# Designing an antibody Fv against the toxin RelE

Our target is the addiction module toxin RelE, from Bacilli: MYELQFTQYSQEELNKLDGSKMQFVDKAFKRIKDRGMKAGQPLTGKLKHCNKLKNNKLGLRIIFRQVDNKIEVIEIVAIGSRADKEVYKEATKRISEDD

Our starting Fv, numbered sequentially along each chain: VH: DVQLQESGPSLVKPSQTLSLTCSVTGDSITSGFWSWIRKFPGNRLEYMGYVLNPDVTYYNPSLKSRISITRDTSKNQYYLDLNSVTTEDTATYYCANLVYGYWGQGTLVTVSA VL: DIVLTQSPATLSVTPGNSVSLSCRASQSIGKNLHWYQQKSHESPRLLIKFATTLESGIPSRFSGSGSGTDFTLSINSVETEDFGMYFCQQGKTNESTFGGGTKLEIK

A model of the two together, with the target as the first chain:
Amino acid sequence: MYELQFTQYSQEELNKLDGSKMQFVDKAFKRIKDRGMKAGQPLTGKLKHCNKLKNNKLGLRIIFRQVDNKIEVIEIVAIGSRADKEVYKEATKRISEDD
Amino acid sequence: DVQLQESGPSLVKPSQTLSLTCSVTGDSITSGFWSWIRKFPGNRLEYMGYVLNPDVTYYNPSLKSRISITRDTSKNQYYLDLNSVTTEDTATYYCANLVYGYWGQGTLVTVSA
Amino acid sequence: DIVLTQSPATLSVTPGNSVSLSCRASQSIGKNLHWYQQKSHESPRLLIKFATTLESGIPSRFSGSGSGTDFTLSINSVETEDFGMYFCQQGKTNESTFGGGTKLEIK
Repeated sequence: MYELQFTQYSQEELNKLDGSKMQFVDKAFKRIKDRGMKAGQPLTGKLKHCNKLKNNKLGLRIIFRQVDNKIEVIEIVAIGSRADKEVYKEATKRISEDD
Repeated sequence: DVQLQESGPSLVKPSQTLSLTCSVTGDSITSGFWSWIRKFPGNRLEYMGYVLNPDVTYYNPSLKSRISITRDTSKNQYYLDLNSVTTEDTATYYCANLVYGYWGQGTLVTVSA
Repeated sequence: DIVLTQSPATLSVTPGNSVSLSCRASQSIGKNLHWYQQKSHESPRLLIKFATTLESGIPSRFSGSGSGTDFTLSINSVETEDFGMYFCQQGKTNESTFGGGTKLEIK
């Protein structure tokens, strides 16, 4: 099983989720803890070392990557009216801050 | 307004378990990262860990198997258990939610024979 | 482990003068650096998060700068209420490491 790691960015985003979105996130975290980077779908381009898990019904995206033996949760977003491109732009920004 | 309040013993004997309660009012603990932090004599702060939910917790490796952080959502409380204490565990203990910047007033726990 | 080193350990200042407090991280943490004030017998008070963002209700004489490994808290025209301990804290990892603190005291 993998340890999950949260930055203050993703912690703040988790605090904003309602109960139904939080239920999905709890299940997604269990899957990521069990499967690591075998969970979700690989991303490309500037996010080529990241994966996402999504729930289209809830409009949720979880962006994550492996850092050493841990899985860092980069971004958790409800994308209602927001396009996926804006989600990926924000995740890219957060990763580039670490460089 | 959100308030956090620590409660528990102020004196614990070596080798015993230190148990503290954080009571939270004004917000629900069913979401968020609920932490314990301690301040040693000499003003050094140590992050002890958090609970998000029963399956997602974090414990400082320096405390490893001695620490447990749990919650009871029906009481809106979360707890610290620190086993096998020594005099080096003497500190002021805070409950906190760092995302919001909420801190309790702190409770001094002395470990002494 | 990410180590945060604060300097100086103690800073003596006459009210009205300006000061800068340093925090250095042992590896890059991006902008995941937060500043706290703690006065005697009080809980820590969040001043600045993400290196530069002033928290609501904090006087504008406080400011933060830096990114990566080197961070600065500045207090322009120190007031008597500002004396106390100042801690940096990193929010990049679960460990949420704190610096050793800088004591700001009256000269």

Every structure and binding change we discuss is computed by a model, not measured.

## 1. VH 56, VL 32

We mutate VH valine 56 to isoleucine and VL asparagine 32 to leucine: likely a better binder than the starting design.

In VL CDR-L1, Asn32 only grazes RelE, whereas leucine packs against target Thr7, Gln8 and Tyr9. In VH CDR-H2, Ile56 keeps valine's contact with target Phe29 but not Phe6. Leucine's added packing may explain the gain, though neither mutation is tested alone. This design becomes the parent.

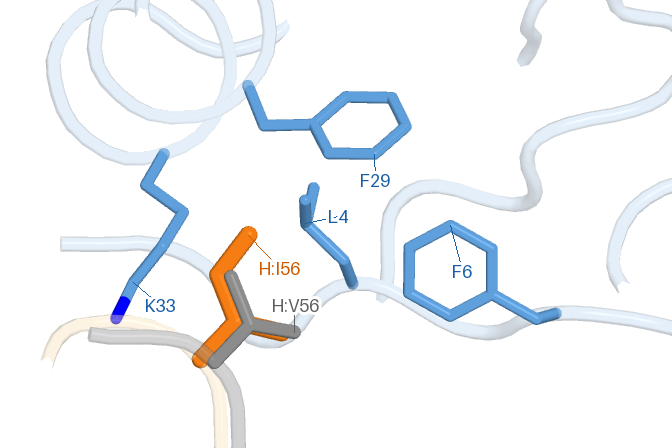
VH valine 56 to isoleucine near target Phe6 and Phe29, with the old side chain gray, the new orange and the target blue. Each close-up shows one of several predicted models, with close polar atoms joined by dashes; the text goes by what most predictions agree on, which may be fewer bonds.

## 2. VH 32 and 98, VL 91

With VH glycine 32 to leucine, VH leucine 98 to aspartate and VL glycine 91 to asparagine, computed affinity falls far below the parent's.

The model cannot place this design reliably. Both glycines had hydrogen-bonded through their backbones, VH Gly32 to target Asn15 and VL Gly91 to target Gln8. Added side chains might disturb these loops, but we cannot single out a cause.

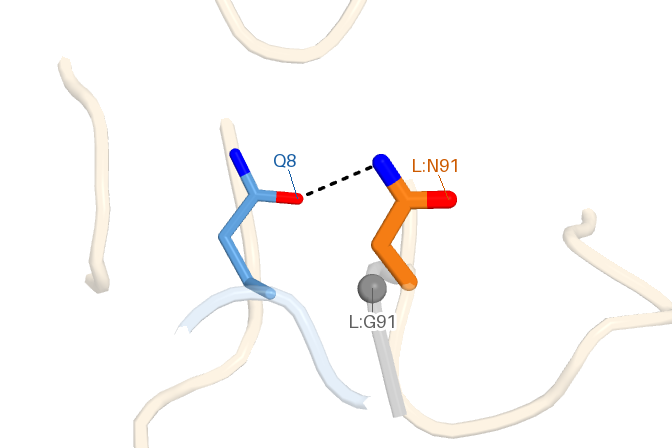
VL glycine 91 to asparagine, with target Gln8.

## 3. VH 100, VL 49 and 91

Given VH tyrosine 100 to asparagine, VL lysine 49 to proline and VL glycine 91 to proline, the model expects greatly diminished binding.

Again, no dependable complex emerges. Proline cannot replace VL Lys49's salt bridge to target Glu12. It also restricts the backbone, plausibly a problem where VL Gly91 meets target Gln8. We keep the parent.

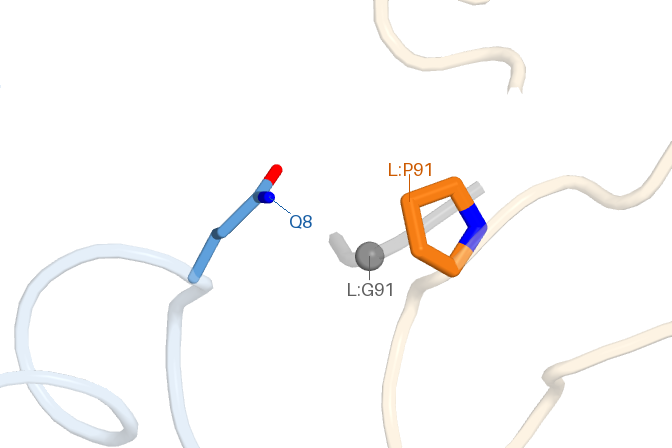
VL glycine 91 to proline, with target Gln8.

## 4. VH 100 and 101, VL 55

Our calculations indicate that VH tyrosine 100 to asparagine, VH glycine 101 to aspartate and VL glutamate 55 to glutamine together favor complex formation.

In CDR-H3, VH Asn100 hydrogen-bonds to target Asn15, where tyrosine had packed; two amides make natural partners. The other mutated positions have no stable contact, and VL His34 loses its hydrogen bond to target Gln8. We carry all three mutations forward. Since Asn100 works within this combination, the prolines look likelier to explain design 3.

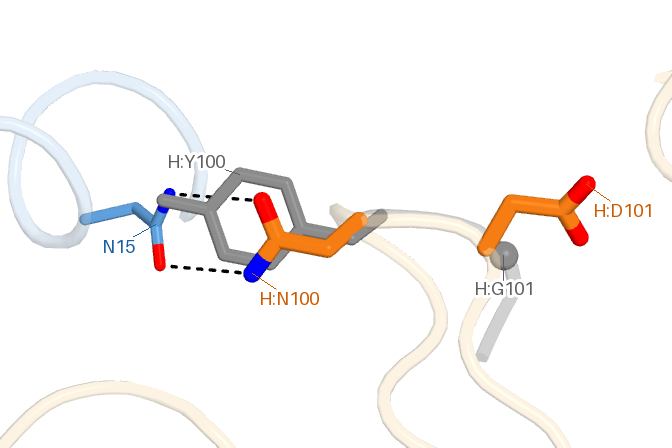
VH tyrosine 100 to asparagine and glycine 101 to aspartate, with target Asn15.

## 5. VH 33, VL 30 and 94

Next come VH phenylalanine 33 to leucine, VL glycine 30 to serine and VL asparagine 94 to serine: probably a poorer binder than the parent.

VH Leu33 still meets target Phe6 and Gln11, but misses Leu14, which the ring reached. VL Ser94 retains a hydrogen bond to the backbone of target Phe6 while giving up Leu4 and Gln5. VL Ser30 merely brushes RelE. The smaller replacements seem to cover too little.

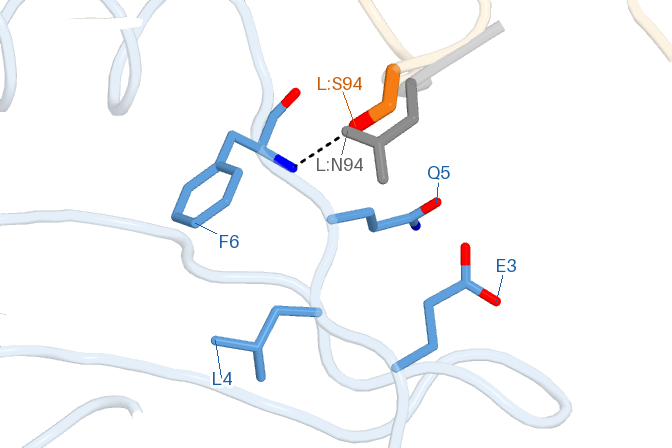
VL asparagine 94 to serine, beside target Leu4, Gln5 and Phe6.

## 6. VH 52, VL 91 and 93

In silico, VH leucine 52 to tyrosine, VL glycine 91 to tyrosine and VL threonine 93 to arginine leave affinity about level with the parent's.

VL Tyr91 preserves the backbone bond to target Gln8 and adds one to Gln11, so a large residue can fit here. VH Tyr52 hydrogen-bonds to target Asp26, but VH Asn53 stops doing so. VL Arg93 trades packing on target Gln5 for salt bridges to Glu75 and Asp98, uncomfortably near Arg65. Gains and losses may cancel, and the parent stays.

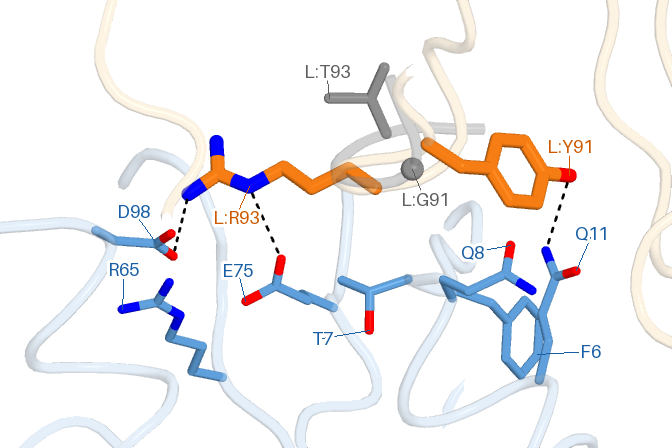
VL threonine 93 to arginine and glycine 91 to tyrosine, with target Gln8, Gln11, Arg65, Glu75 and Asp98.

## 7. VL 49, 50 and 91

With VL lysine 49 to leucine, phenylalanine 50 to isoleucine and glycine 91 to serine, we expect weaker binding.

VL Leu49 forfeits the salt bridge to target Glu12, and VL Ile50 loses the ring's packing on target Gln8, Tyr9 and Glu12. VL Ser91 adds a hydrogen bond to target Gln8, apparently too little compensation. This helix seems to prefer a positive charge beside an aromatic face.

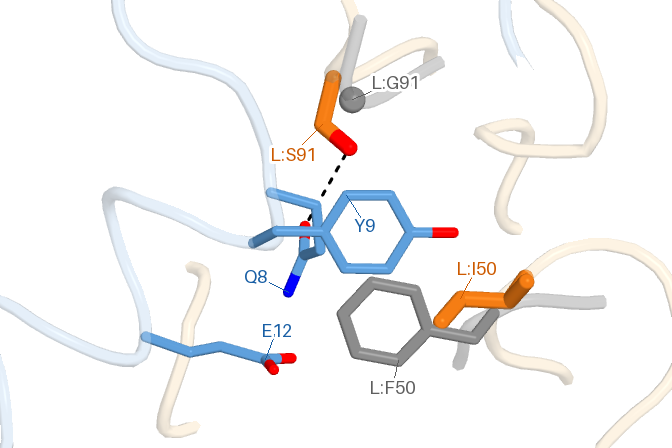
VL glycine 91 to serine and phenylalanine 50 to isoleucine, with target Gln8, Tyr9 and Glu12.

## 8. VH 33 and 56, VL 94

By our calculations, VH phenylalanine 33 to tryptophan, VH isoleucine 56 to arginine and VL asparagine 94 to valine strongly disfavor the complex.

Without a trustworthy structure, we can only reason from the parent. Tryptophan may crowd the space by target Phe6, Gln11 and Leu14. Arginine brings charge toward target Phe6 and Phe29, and valine's side chain cannot hydrogen-bond to RelE's backbone.

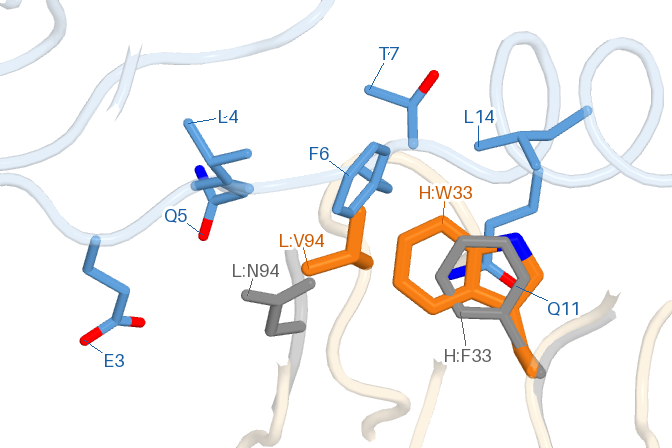
VH phenylalanine 33 to tryptophan and VL asparagine 94 to valine, overlaid on the parent's pose near target Leu4, Phe6, Gln11 and Leu14.

## 9. VH 53, 56 and 100

Now take VH asparagine 53 to leucine, isoleucine 56 to valine and asparagine 100 to tyrosine: likely on par with the parent.

VH Leu53 exchanges a hydrogen bond to target Asp26 for packing on Met22 and Asp26. VH Val56 touches target Leu4, Phe6 and Phe29, while VH Tyr100 packs on target Asn15 and bonds to its backbone. VL Gly91 loses its bond to target Gln8. Restoring two original residues costs nothing evident in this combination, and we retain the parent.

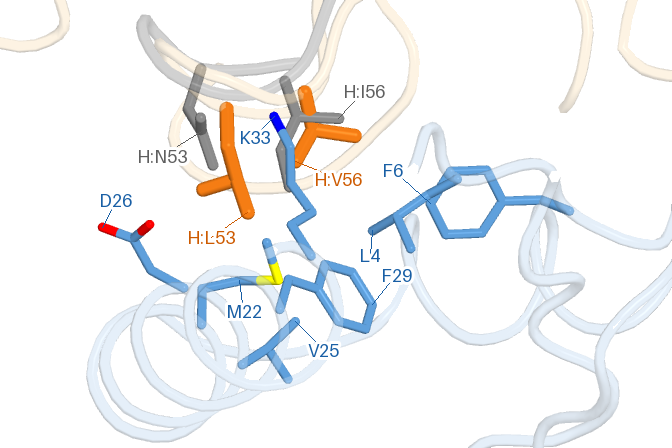
VH isoleucine 56 to valine and asparagine 53 to leucine, with target Phe6, Met22, Asp26 and Phe29.

## 10. VH 33 and 52, VL 92

For VH phenylalanine 33 to tyrosine, VH leucine 52 to phenylalanine and VL lysine 92 to valine, modelled affinity drops steeply.

The binding arrangement is too uncertain to read. Valine cannot replace VL Lys92's salt bridge to target Asp98, and tyrosine's hydroxyl may sit poorly near target Phe6 and Leu14. Design 6 accommodates a ring at VH 52, making bulk there a less convincing explanation.

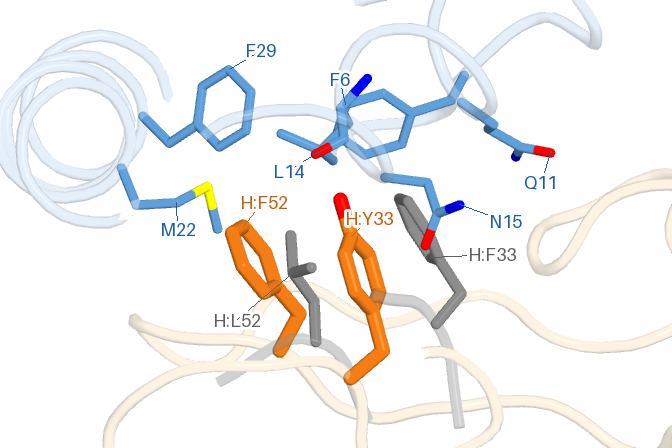
VH leucine 52 to phenylalanine and phenylalanine 33 to tyrosine, with target Phe6, Leu14 and Phe29.

## 11. VL 32, 91 and 92

Given VL leucine 32 to glycine, glycine 91 to isoleucine and lysine 92 to leucine, the model anticipates much weaker binding.

All three positions disengage. Gone are the packing on target Thr7, Gln8 and Tyr9, the backbone bond to Gln8 and the salt bridge to Asp98. Neighboring VL Thr93 also lets go of target Gln5, suggesting that VL's hold loosens more widely.

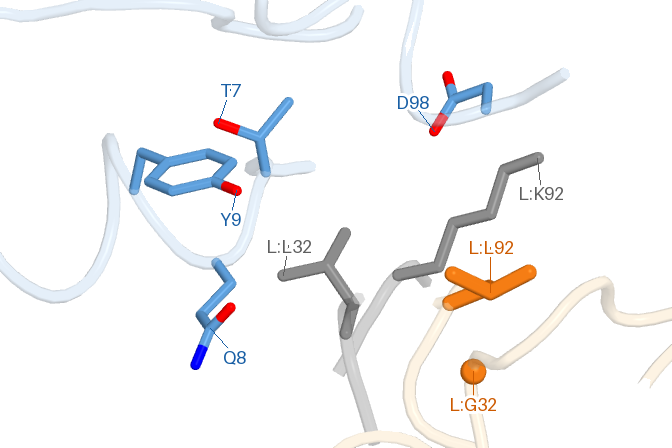
VL lysine 92 to leucine and leucine 32 to glycine, with target Thr7, Gln8, Tyr9 and Asp98.

## 12. VL 29, 95 and 96

The calculations suggest that VL isoleucine 29 to valine, glutamate 95 to histidine and serine 96 to valine promote complex formation.

None of these positions holds a lasting contact with RelE, before or after. Elsewhere, VL Lys31 gains packing on target Glu97 and VL His34 recovers its bond to target Gln8, while VH Leu52 leaves target Phe29 and VH Asn53 leaves target Asp26. Loop adjustment is possible, but the contacts do not clearly explain the gain. This is our new parent.

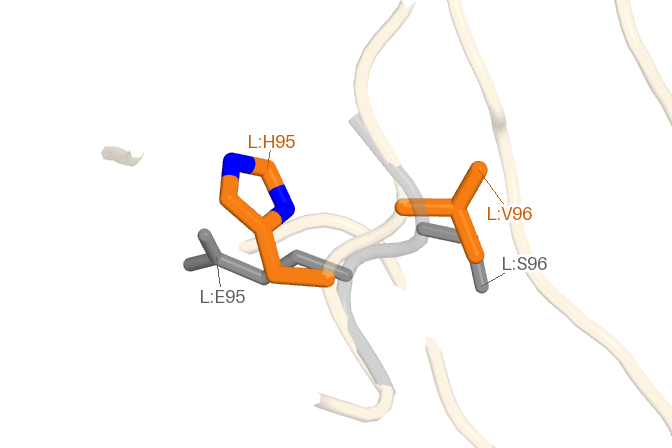
VL glutamate 95 to histidine and serine 96 to valine, with no target residue close enough to show.

## 13. VH 56, VL 94 and 96

We try VH isoleucine 56 to valine, VL asparagine 94 to aspartate and VL valine 96 to leucine: likely a weaker binder than the parent.

VL Asp94 bonds to the backbone of target Phe6 but loses Leu4, perhaps because a carboxylate cannot donate hydrogen bonds as an amide does. VH Val56 shifts from target Phe29 and Lys33 to Phe6, and VL Leu96 only skims target Gln8.

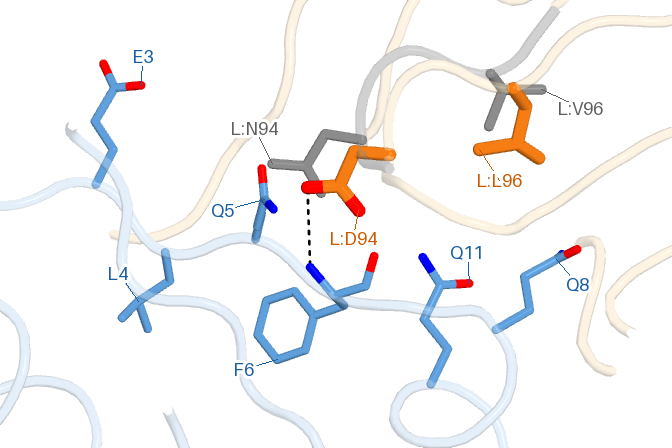
VL asparagine 94 to aspartate and valine 96 to leucine, with target Leu4, Phe6 and Gln8.

## 14. VH 100, VL 94

With VH asparagine 100 to glutamate and VL asparagine 94 to histidine, predicted affinity declines sharply.

VH Glu100 still hydrogen-bonds to target Asn15. VL His94, however, packs on target Gln5 without asparagine's bonds to the backbone of Leu4 and Phe6, and nearby VL contacts fall away. That makes histidine the likelier cause, although the added charge could contribute.

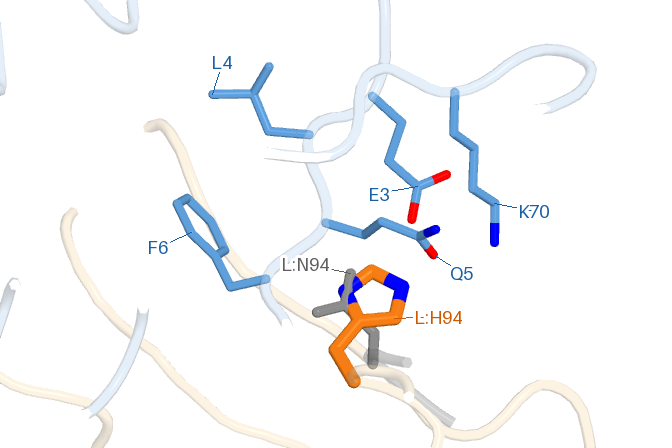
VL asparagine 94 to histidine, beside target Leu4, Gln5 and Phe6.

## 15. VH 52 and 99, VL 32

Given VH leucine 52 to serine, VH valine 99 to glutamate and VL leucine 32 to tyrosine, the model expects substantially reduced binding.

VH Ser52 scarcely reaches target Leu14. VH Glu99 bonds to target Asn15 but abandons Glu12, possibly through charge repulsion. VL Tyr32 keeps target Thr7 and Tyr9 yet misses Gln8, which also loses its bond to VL Gly91. Compact nonpolar side chains appear to suit these spots better.

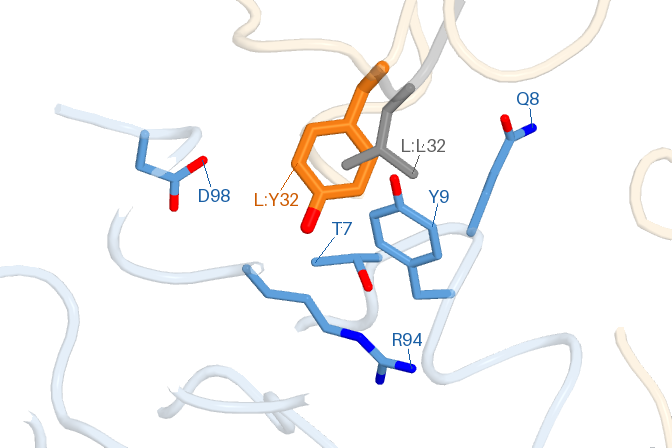
VL leucine 32 to tyrosine, with target Thr7, Gln8 and Tyr9.

## 16. VH 100, VL 89 and 91

We calculate that VH asparagine 100 to tyrosine, VL glutamine 89 to leucine and VL glycine 91 to threonine heavily disfavor the complex.

VH Tyr100 engages target Asn15 as in design 9, so suspicion falls on VL. There, Leu89 loses a faint contact and Thr91 loses the backbone bond, both with target Gln8. Salt bridges to target Glu12 and Asp98 also vanish. Threonine, like isoleucine in design 11, branches next to the backbone and may distort this loop.

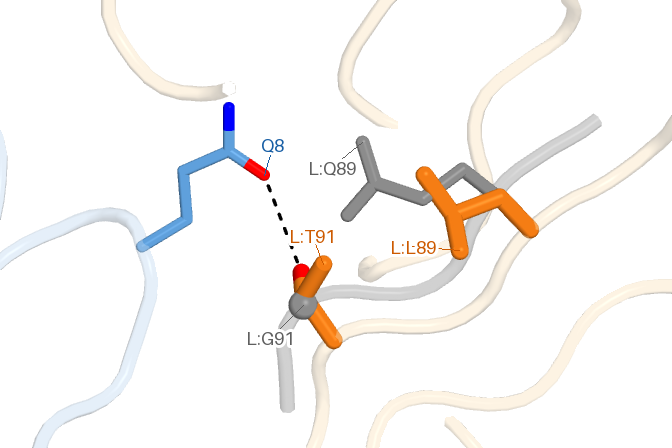
VL glycine 91 to threonine and glutamine 89 to leucine, with target Gln8.

## What RelE wants from a binder

Design 12 is the best overall, predicted to bind far better than the start, with a confidently modelled interface. It carries VH Ile56, Asn100 and Asp101, and VL Val29, Leu32, Gln55, His95 and Val96.

Its sequence: VH: DVQLQESGPSLVKPSQTLSLTCSVTGDSITSGFWSWIRKFPGNRLEYMGYVLNPDITYYNPSLKSRISITRDTSKNQYYLDLNSVTTEDTATYYCANLVNDYWGQGTLVTVSA VL: DIVLTQSPATLSVTPGNSVSLSCRASQSVGKLLHWYQQKSHESPRLLIKFATTLQSGIPSRFSGSGSGTDFTLSINSVETEDFGMYFCQQGKTNHVTFGGGTKLEIK

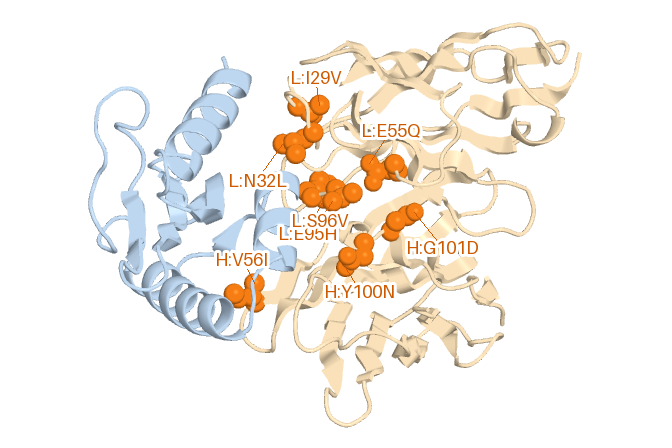
The final complex, with the target pale blue, the binder pale orange and side chains differing from the start as orange spheres.

The predictions favor surrounding target Gln8 with leucine at VL 32, histidine at VL 34, phenylalanine at VL 50 and a backbone hydrogen bond from VL Gly91. They favor asparagine at VL 94, whose amide suits the backbone of target Leu4 and Phe6, and lysines at VL 49 and 92, facing target Glu12 and Asp98.

On VH, they favor nonpolar packing: Phe33 against target Phe6, Gln11 and Leu14, Leu52 against target Leu14, Ile56 against target Phe29, and Val99 along the target helix from Gln11 to Asn15. At VH 100, asparagine suits target Asn15, though tyrosine can serve.

Because mutations come in groups, the warnings are inferences. The predictions argue against replacing VH Phe33, VL Asn94 or either salt-bridging lysine, against acid at VH 99, and against proline or beta-branched residues at VL 91.